# Substitutions in a nanobody against a Nostocales plasmid stabilization protein

Target sequence: MMTLVLASSFKRAFKRLVRRQPELQERIEERLTLLASDPFDPLLQTHKLKGKLSGAWACSVDYDCRIVFNFVQNPESDQEEILLIDIGSHDEVY

Starting nanobody (VHH) sequence: QVQLQESGGGLVQPGGSLRLSCAASGFAFIVSSMYWVRQAPEKGLEWVSTIRPLTDATYYKDSVKGRFTVSRDNAKNTLYLQMNSLKPEDAAQYYCAKIAYSRRRRSLTRREFAYRGQGTQVTVSS

This is the structural model for those sequences.
């Protein structure tokens, strides 16, 4: 299981999204749980991003909701971690 | 592996207070909703309180509103329940809990409170 690290941008986007669509909160929690356990689980449809977001990854929450993240090294432990960068609709994150 | 360990229970007089703790490990605590549930003798598992991640929104069973306060410390991976004005009907085994998700084809199946610790006993004697 990988550690999730939350960027302030992700926290802000999460709060804004859940305020507008409270029904998504449990789905987001389930996807984040799965992402920490196996970031390449087929259910997540994890893929690398291109263009201005090159080097980052996205995974699916539902039809129109994605999580943007990156793999980063913990400088003190050499363990790889997941940095959560953003969450939102296709138009908001692409 | 998900591990949850409750502590802080005990014997208290009516009107007294207790603070329960739940040490959590083996999952992404900071992004998980956490729950307190309880079980009295000859009763089923009863929901008491919920705290949501990030917003820290809290929810309570009506009979405990104003008396119980749920909180979390993400730096310590610890969940708390402050119980004030305790009544005999609050006596129960208290558990912190997490919802489990099981994979089924192209979806996850939610399993209510599948992860619980061993619990901590709260006894209220008159």
């Amino acid at each position: 299981m990988m550690t999730l690290v939350l960027a302030s941008s992700f926290k802000r986007a999460f709060k804004r999204l859940v305020r507008r669509q409270p029904e998504l909160q449990e789905r987001i929690e389930e996807r984040l749980t799965l992402l920490a356990s196996d970031p390449f689980d087929p259910l997540l449809q994890t893929h690398k991003l291109k263009g201005k977001l090159s080097g980052a990854w996205a995974c699916s929450v539902d039809y129109d909701c994605r999580i943007v993240f990156n793999f980063v090294q913990n400088p003190e432990s050499d363990q790889e971690e997941i940095l959560l960068i953003d969450i939102g609709s296709h138009d908001e994150v692409y | 592996q998900v591990q949850l360990q409750e502590s802080g229970g005990g014997l208290v007089q009516p009107g007294g207070s207790l603070r329960l703790s739940c040490a959590a490990s083996g999952f992404a605590f900071i992004v998980s909703s956490m729950y307190w549930v309880r079980q009295a003798p000859e009763k089923g598992l009863e929901w008491v309180s919920t705290i949501r991640p990030l917003t820290d929104a809290t929810y309570y069973k009506d009979s405990v509103k104003g008396r119980f306060t749920v909180s979390r410390d993400n730096a310590k991976n610890t969940l708390y329940l402050q119980m004030n004005s305790l009544k005999p009907e609050d006596a129960a085994q208290y558990y912190c809990a997490k919802i489990a998700y099981s994979r089924r084809r192209r979806s996850l199946t939610r399993r209510e409170f599948a992860y619980r610790g061993q619990g901590t006993q709260v006894t209220v004697s008159s």

The target is a plasmid stabilization protein from Nostocales, possibly a single domain of it. The site is mostly helical, with acidic Glu26, Glu29 and Glu30 among Phe14, Lys15, Gln25, Leu32 and Leu43. A target strand adds Leu4 and Leu6, and a loop adds Asp41.

Every structure and binding outcome described here is computed, not measured. Residues are numbered sequentially along each chain, without an antibody numbering scheme, and all substitutions are in the binder. Each step is compared with the parent sequence, meaning the best design so far.

## Step 1: P53V/L54F

Problem: In CDR2, Pro53 rests against target Glu29, and Leu54 against target Leu6 and Phe14. What does P53V/L54F do?

Solution: The variant ranks worse and is dropped. It has no reliable placement on the target, so any explanation is an inference. Losing proline may loosen the loop, or phenylalanine may be too bulky for the space that leucine fills.

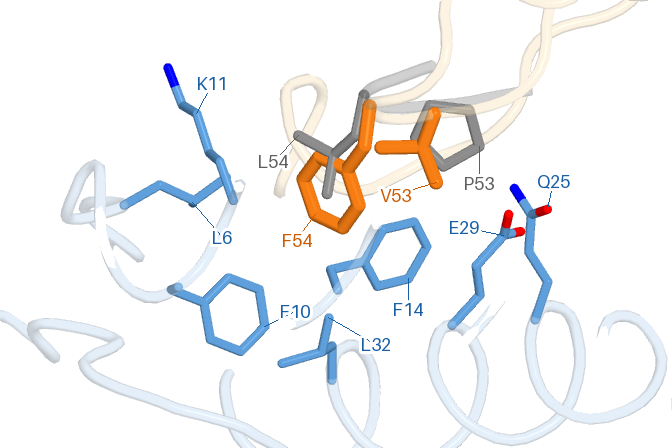
P53V/L54F near target Leu6, Phe14 and Glu29, with old side chains gray, new ones orange and target residues blue. The close-ups each come from a single predicted structure, whose polar contacts are dashed; the text follows the consensus of the predictions, so the two can differ.

## Step 2: R52L/L108Y/R110N

Problem: Binder Arg52 and Arg110 both form salt bridges with target Glu26, and Arg52 also touches target Gln25. Leu108 in CDR3 lies against target Glu30 and Leu43. How does R52L/L108Y/R110N fare?

Solution: It is predicted to bind more weakly, and the parent sequence stays. No dependable binding mode emerges. Removing positive charges from beside an acidic helix is a plausible cause, though the larger tyrosine may contribute.

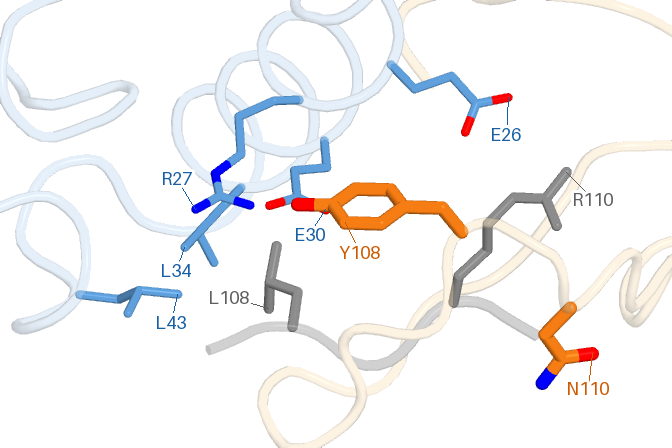
L108Y and R110N with target Glu26, Glu30 and Leu43.

## Step 3: V31M/S33Y/Y101R

Problem: In CDR1, Val31 nestles among target Leu4, Leu6 and Leu32, while Ser33 hydrogen-bonds to target Glu29. Tyr101 in CDR3 leans on target Glu30. What follows from V31M/S33Y/Y101R?

Solution: This combination comes out behind in the prediction and is set aside. Its contacts are uncertain, but both CDR1 side chains grow and may crowd the target surface.

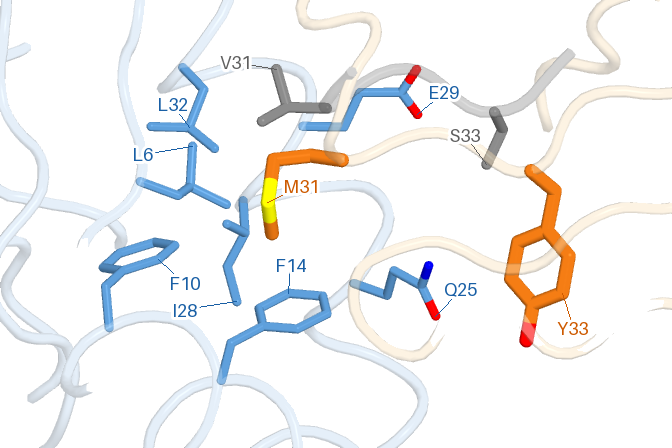
V31M and S33Y with target Leu6, Phe14, Glu29 and Leu32.

## Step 4: G26S/I30R/R52P

Problem: In CDR1, Gly26 grazes target Met1 and Ile30 grazes target Leu6. Binder Arg52 engages target Gln25 and Glu26. How does G26S/I30R/R52P compare?

Solution: It ranks worse and is not kept. The complex is too uncertain to read. Proline cannot make the salt bridge and may distort CDR2, while arginine at position 30 would bring charge near a hydrophobic strand.

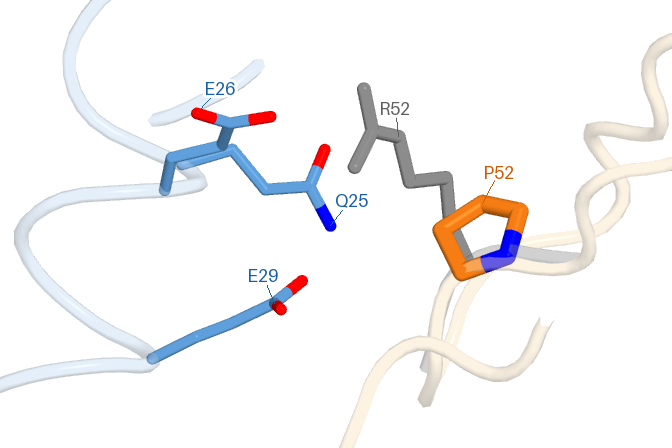
R52P with target Gln25, Glu26 and Glu29.

## Step 5: S32T/R105G

Problem: Ser32 in CDR1 only brushes target Glu29, and Arg105 in CDR3 has no consistent partner. What is the effect of S32T/R105G?

Solution: The pair is predicted to strengthen binding and enters the parent sequence. Thr32 makes the same marginal contact and Gly105 makes no steady one, so the contacts do not explain the gain. A change in preferred loop shape is one possibility.

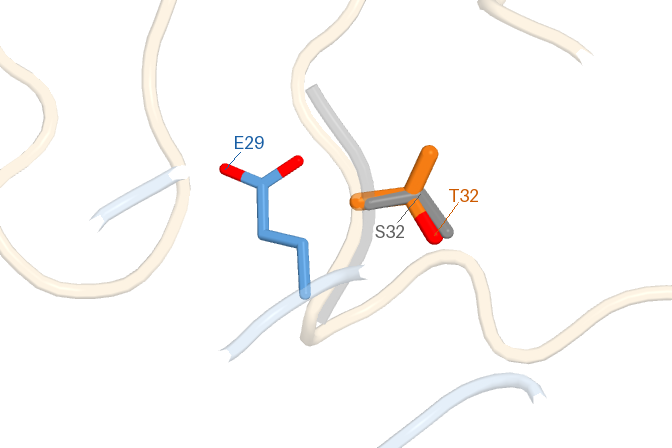
S32T beside target Glu29.

## Step 6: S33G/R103K

Problem: Binder Ser33 hydrogen-bonds to target Glu29, and Arg103 in CDR3 forms a salt bridge with target Asp41. What happens with S33G/R103K?

Solution: It is predicted to be tolerated, ranking about the same, and the parent sequence is retained. Neither new residue holds a steady contact. Binder Ile30 and Val31 replace Ala28 on target Leu4, Val31 trades target Leu6 for Thr33, and binder Leu108 leaves target Glu30. The new packing may offset the lost polar bonds, or those bonds may contribute little.

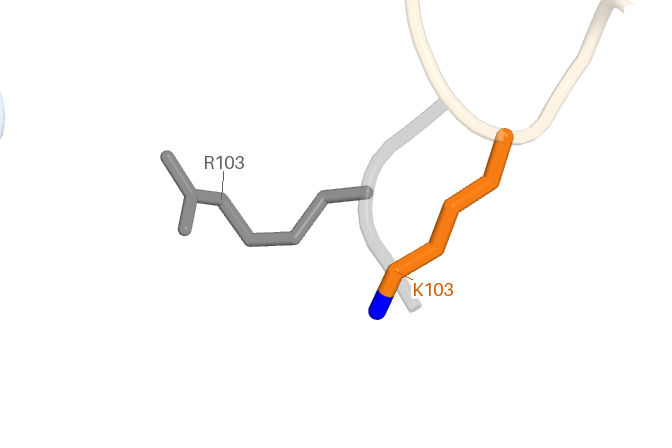
R103K, with no target residue near enough to be drawn.

## Step 7: R106I/R110Q

Problem: In CDR3, Arg106 lightly touches target Leu43, and Arg110 pairs with target Glu26. Where does R106I/R110Q rank?

Solution: It ranks far worse and is discarded. The prediction settles on no clear arrangement. Both substitutions remove positive charge, which may reduce attraction to the acidic site. Binder Arg105 was dispensable in step 5, so the location of a charge probably matters.

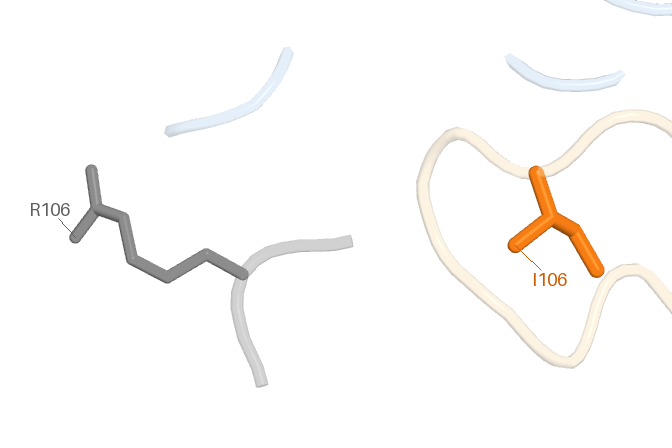
R106I, shown without target residues because none is close enough.

## Step 8: R52N/S107I

Problem: Binder Arg52 lies along target Gln25 and bridges to target Glu26, while Ser107 in CDR3 skims target Leu43. What does R52N/S107I change?

Solution: Binding is predicted to weaken, so the parent sequence stands. Binder Asn52 and Ser33 now hydrogen-bond to target Gln25, and Ile107 finds no regular partner. Binder Tyr101 reaches target Glu26, while binder Ala28 leaves target Leu4. The neutral hydrogen bonds may not make up for the lost salt bridge.

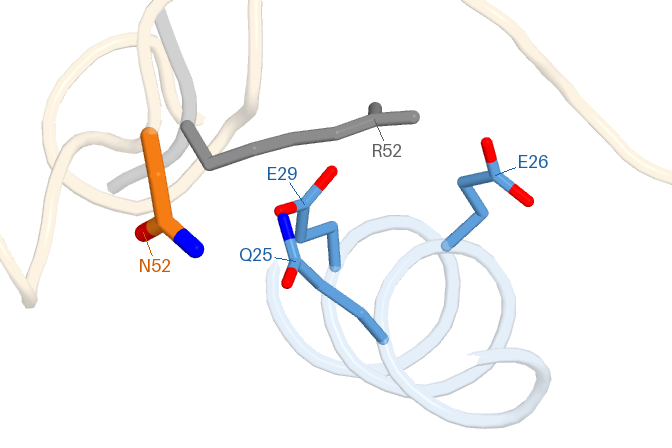
R52N with target Gln25, Glu26 and Glu29.

## Step 9: F27L/V31T/L108E

Problem: In CDR1, Phe27 just reaches target Met1, and Val31 sits against target Leu6 and Leu32. Binder Leu108 covers target Glu30 and Leu43. How does F27L/V31T/L108E perform?

Solution: The variant is predicted to bind much more weakly and is rejected. There is no trustworthy structure to inspect. Threonine would put a hydroxyl among leucines, and glutamate would face the like charge of target Glu30; either could be costly.

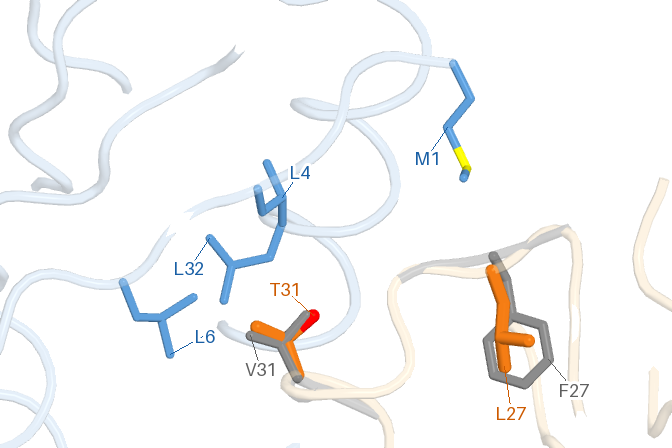
F27L and V31T with target Met1, Leu4, Leu6 and Leu32.

## Step 10: R52Y/Y101G

Problem: Binder Arg52 contacts target Gln25 and Glu26, and binder Tyr101 rests on target Glu30. What comes of R52Y/Y101G?

Solution: It comes out far behind in the prediction and is not carried forward. The nanobody's position is unresolved. Losing a salt bridge and a broad aromatic surface together probably loosens the hold of both CDR2 and CDR3 on the same helix.

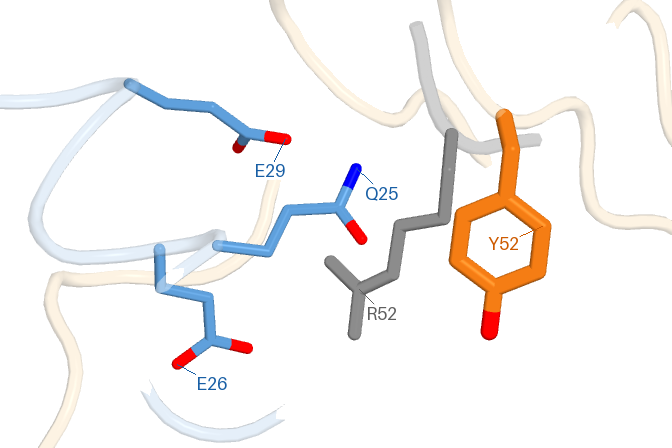
R52Y with target Gln25, Glu26 and Glu29.

## Step 11: S33A/T55I

Problem: Binder Ser33 hydrogen-bonds to target Glu29, and Thr55 in CDR2 lies against target Lys15. How does S33A/T55I fare?

Solution: This variant is predicted to bind more tightly and becomes the parent sequence. Ile55 contacts target Phe14 as well as Lys15, while Ala33 scarcely meets target Glu29. Binder Arg52 moves its salt bridge from target Glu26 to Glu29, and binder Arg110 gains packing against target Glu26. Binder Val31 shifts from target Leu6 to Leu4, which binder Ala28 releases.

Isoleucine plausibly extends the hydrophobic patch, and alanine may free the glutamate for arginine. Their contributions cannot be separated.

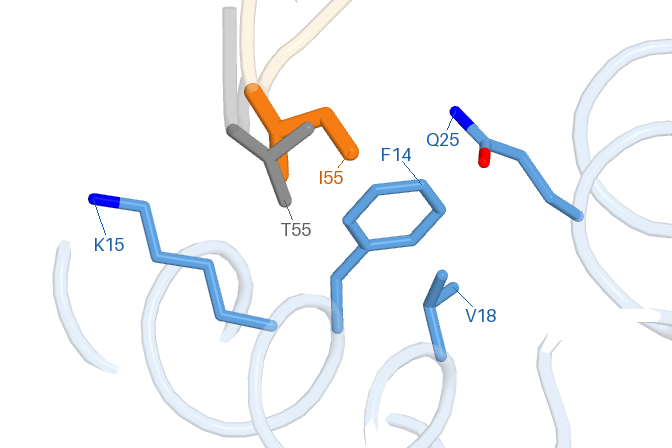
T55I with target Phe14, Lys15, Val18 and Gln25.

## Step 12: R52Y/I55T/Y101L

Problem: On the binder, Arg52 now pairs with target Glu29, Ile55 covers target Phe14 and Lys15, and Tyr101 meets target Glu30. What does R52Y/I55T/Y101L do?

Solution: It is predicted to be severely damaging, leaving the parent sequence unchanged. No convincing complex forms in the model. The likely cost is the combined loss of charge, hydrophobic surface and an aromatic ring.

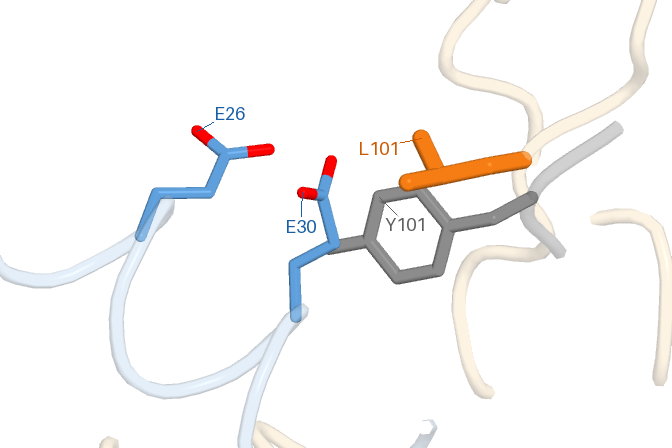
Y101L with target Glu26 and Glu30.

## Step 13: Y101H/R103Y

Problem: In CDR3, Tyr101 leans on target Glu30, while Arg103 bridges to target Asp41 and touches target Leu43. How does Y101H/R103Y compare?

Solution: The pair ranks worse and is dropped. His101 stays on target Glu30 and hydrogen-bonds to target Glu26. Tyr103 hydrogen-bonds to target Glu30 and Arg31 and touches target Leu43, but the salt bridge is gone and binder Leu108 loses that leucine. New hydrogen bonds must compete with water, so they may not repay the lost packing.

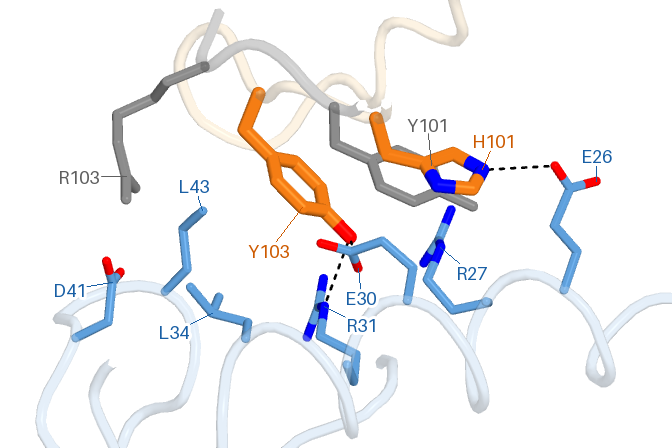
Y101H/R103Y with target Glu26, Glu30, Arg31, Asp41 and Leu43.

## Step 14: R52Y/I55T

Problem: Binder Arg52 pairs with target Glu29, and binder Ile55 lies on target Phe14 and Lys15. What does R52Y/I55T do with Tyr101 left in place?

Solution: It is predicted to weaken binding and is not adopted. The nanobody docks differently: Tyr52 lies against target Val72 and Gln73 and hydrogen-bonds to target Glu81 and the Asn74 backbone. Thr55 grazes target Val5, Ala7 and Leu83. The move suggests that the replaced pair helps anchor the original site. Step 12 differs only by Y101L and falls further, which supports a role for Tyr101.

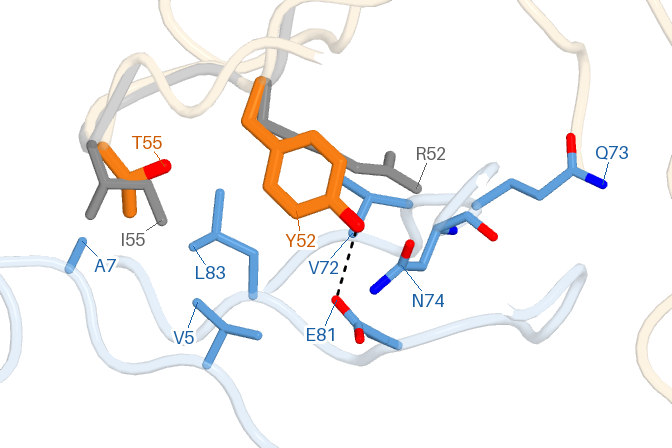
R52Y/I55T with target Val72, Gln73, Asn74, Glu81 and Leu83.

## Step 15: Y101I/L108I

Problem: Binder Tyr101 and Leu108 both touch target Glu30, and Leu108 also meets target Leu43. What is the effect of Y101I/L108I?

Solution: The variant comes out behind in the prediction, and the parent sequence remains. Ile101 contacts target Glu30 and Thr33, and Ile108 keeps the leucine's partners, so the contacts alone do not explain the result. Isoleucine branches near the backbone and may fit less snugly.

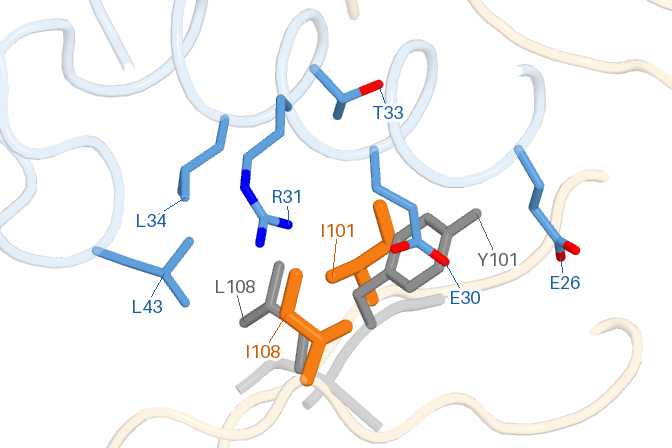
Y101I/L108I with target Glu30, Thr33 and Leu43.

## Step 16: I30V/A57E/I99D

Problem: Binder Ile30 rests on target Leu4, while Ala57 in CDR2 and Ile99 in CDR3 have no lasting contact with the target. Where does I30V/A57E/I99D rank?

Solution: It ranks better and becomes the parent sequence. Val30 sits against target Leu6, Glu57 hydrogen-bonds to target Gln25, and Asp99 has no steady partner. Binder Arg110 loses its packing against target Glu26. The added hydrogen bond or the adjusted strand contact may help, but no substitution is tested alone.

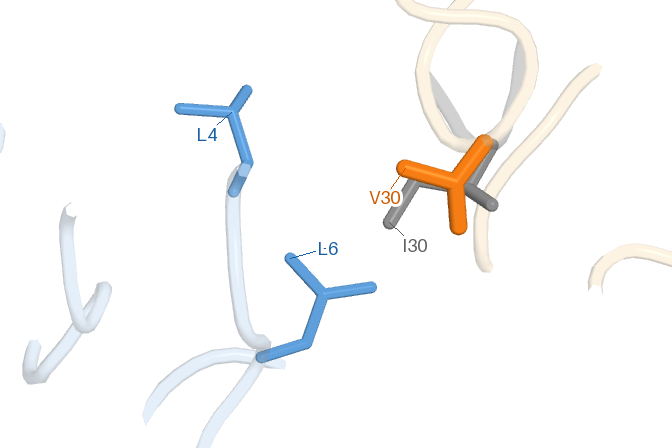
I30V with target Leu4 and Leu6.

## Step 17: Y101L/R103K/R104G

Problem: In CDR3, Tyr101 touches target Glu30, Arg103 pairs with target Asp41, and Arg104 has no regular partner. What follows from Y101L/R103K/R104G?

Solution: This set is predicted to be damaging and is left out. Lys103 only brushes target Glu26, and neither Leu101 nor Gly104 holds a contact. Binder Leu108 also loses target Glu30 and Leu43, suggesting that the loop as a whole disengages. R103K was tolerated in step 6, so the other substitutions or the combination may be responsible.

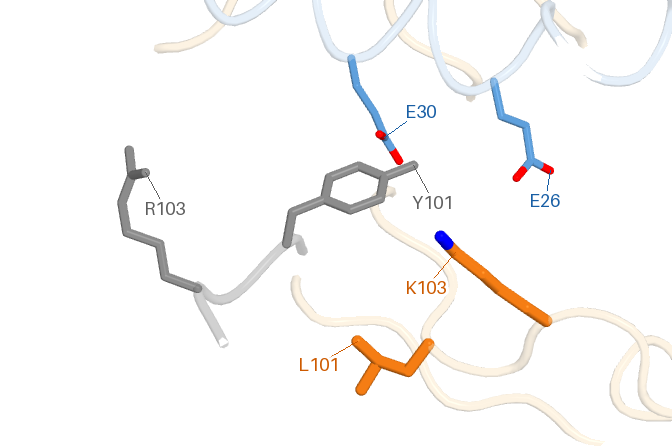
Y101L and R103K with target Glu26 and Glu30.

## Step 18: R52A/I55V

Problem: In CDR2, Arg52 bridges to target Glu29, and Ile55 contacts target Phe14 and Lys15. How does R52A/I55V perform?

Solution: It is predicted to bind far more weakly and is discarded. No placement is secure enough to show contacts. Alanine cannot form the salt bridge and valine offers less hydrophobic surface, so both may weaken the grip of CDR2.

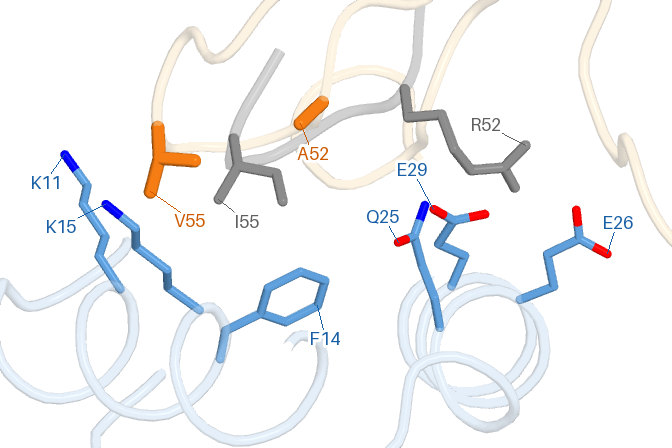
R52A/I55V with target Phe14, Lys15, Glu26 and Glu29.

## The final design

The best design comes from step 16 and ranks far better than the start, with a confidently predicted interface. It carries S32T/R105G, S33A/T55I and I30V/A57E/I99D.

Final sequence: QVQLQESGGGLVQPGGSLRLSCAASGFAFVVTAMYWVRQAPEKGLEWVSTIRPLIDETYYKDSVKGRFTVSRDNAKNTLYLQMNSLKPEDAAQYYCAKDAYSRRGRSLTRREFAYRGQGTQVTVSS

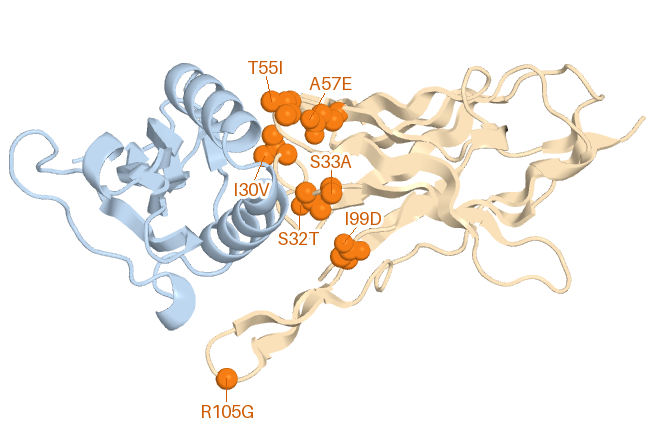
The whole final complex, with the target pale blue, the binder pale orange and side chains that differ from the start as orange spheres.

## What this target wants from a binder

The predictions favor aliphatic side chains over the target's hydrophobic patch. Binder Val30 and Val31 cover target Leu4, Leu6 and Leu32, while binder Leu54 and Ile55 cover target Leu6, Phe14 and Lys15.

Along the acidic helix, they favor binder Arg52 and Pro53 at target Glu29, with a small residue at binder position 33 and a hydrogen-bond partner, Glu57, for target Gln25. In CDR3 they favor the ring of Tyr101 on target Glu30, and Leu108 across target Glu30 and Leu43. Binder Arg103 pairs with target Asp41, although one variant loses that bridge at no net predicted cost.

Every variant that replaces binder Val31, Arg52, Tyr101 or Leu108 ranks worse, though always with other substitutions present. The predictions also argue against added bulk at binder positions 31, 33 and 54, polar or acidic groups at 31 and 108, and removing Arg106 and Arg110 together. They favor adding contacts at the edge of the interface while keeping its hydrophobic packing and the Arg52 salt bridge.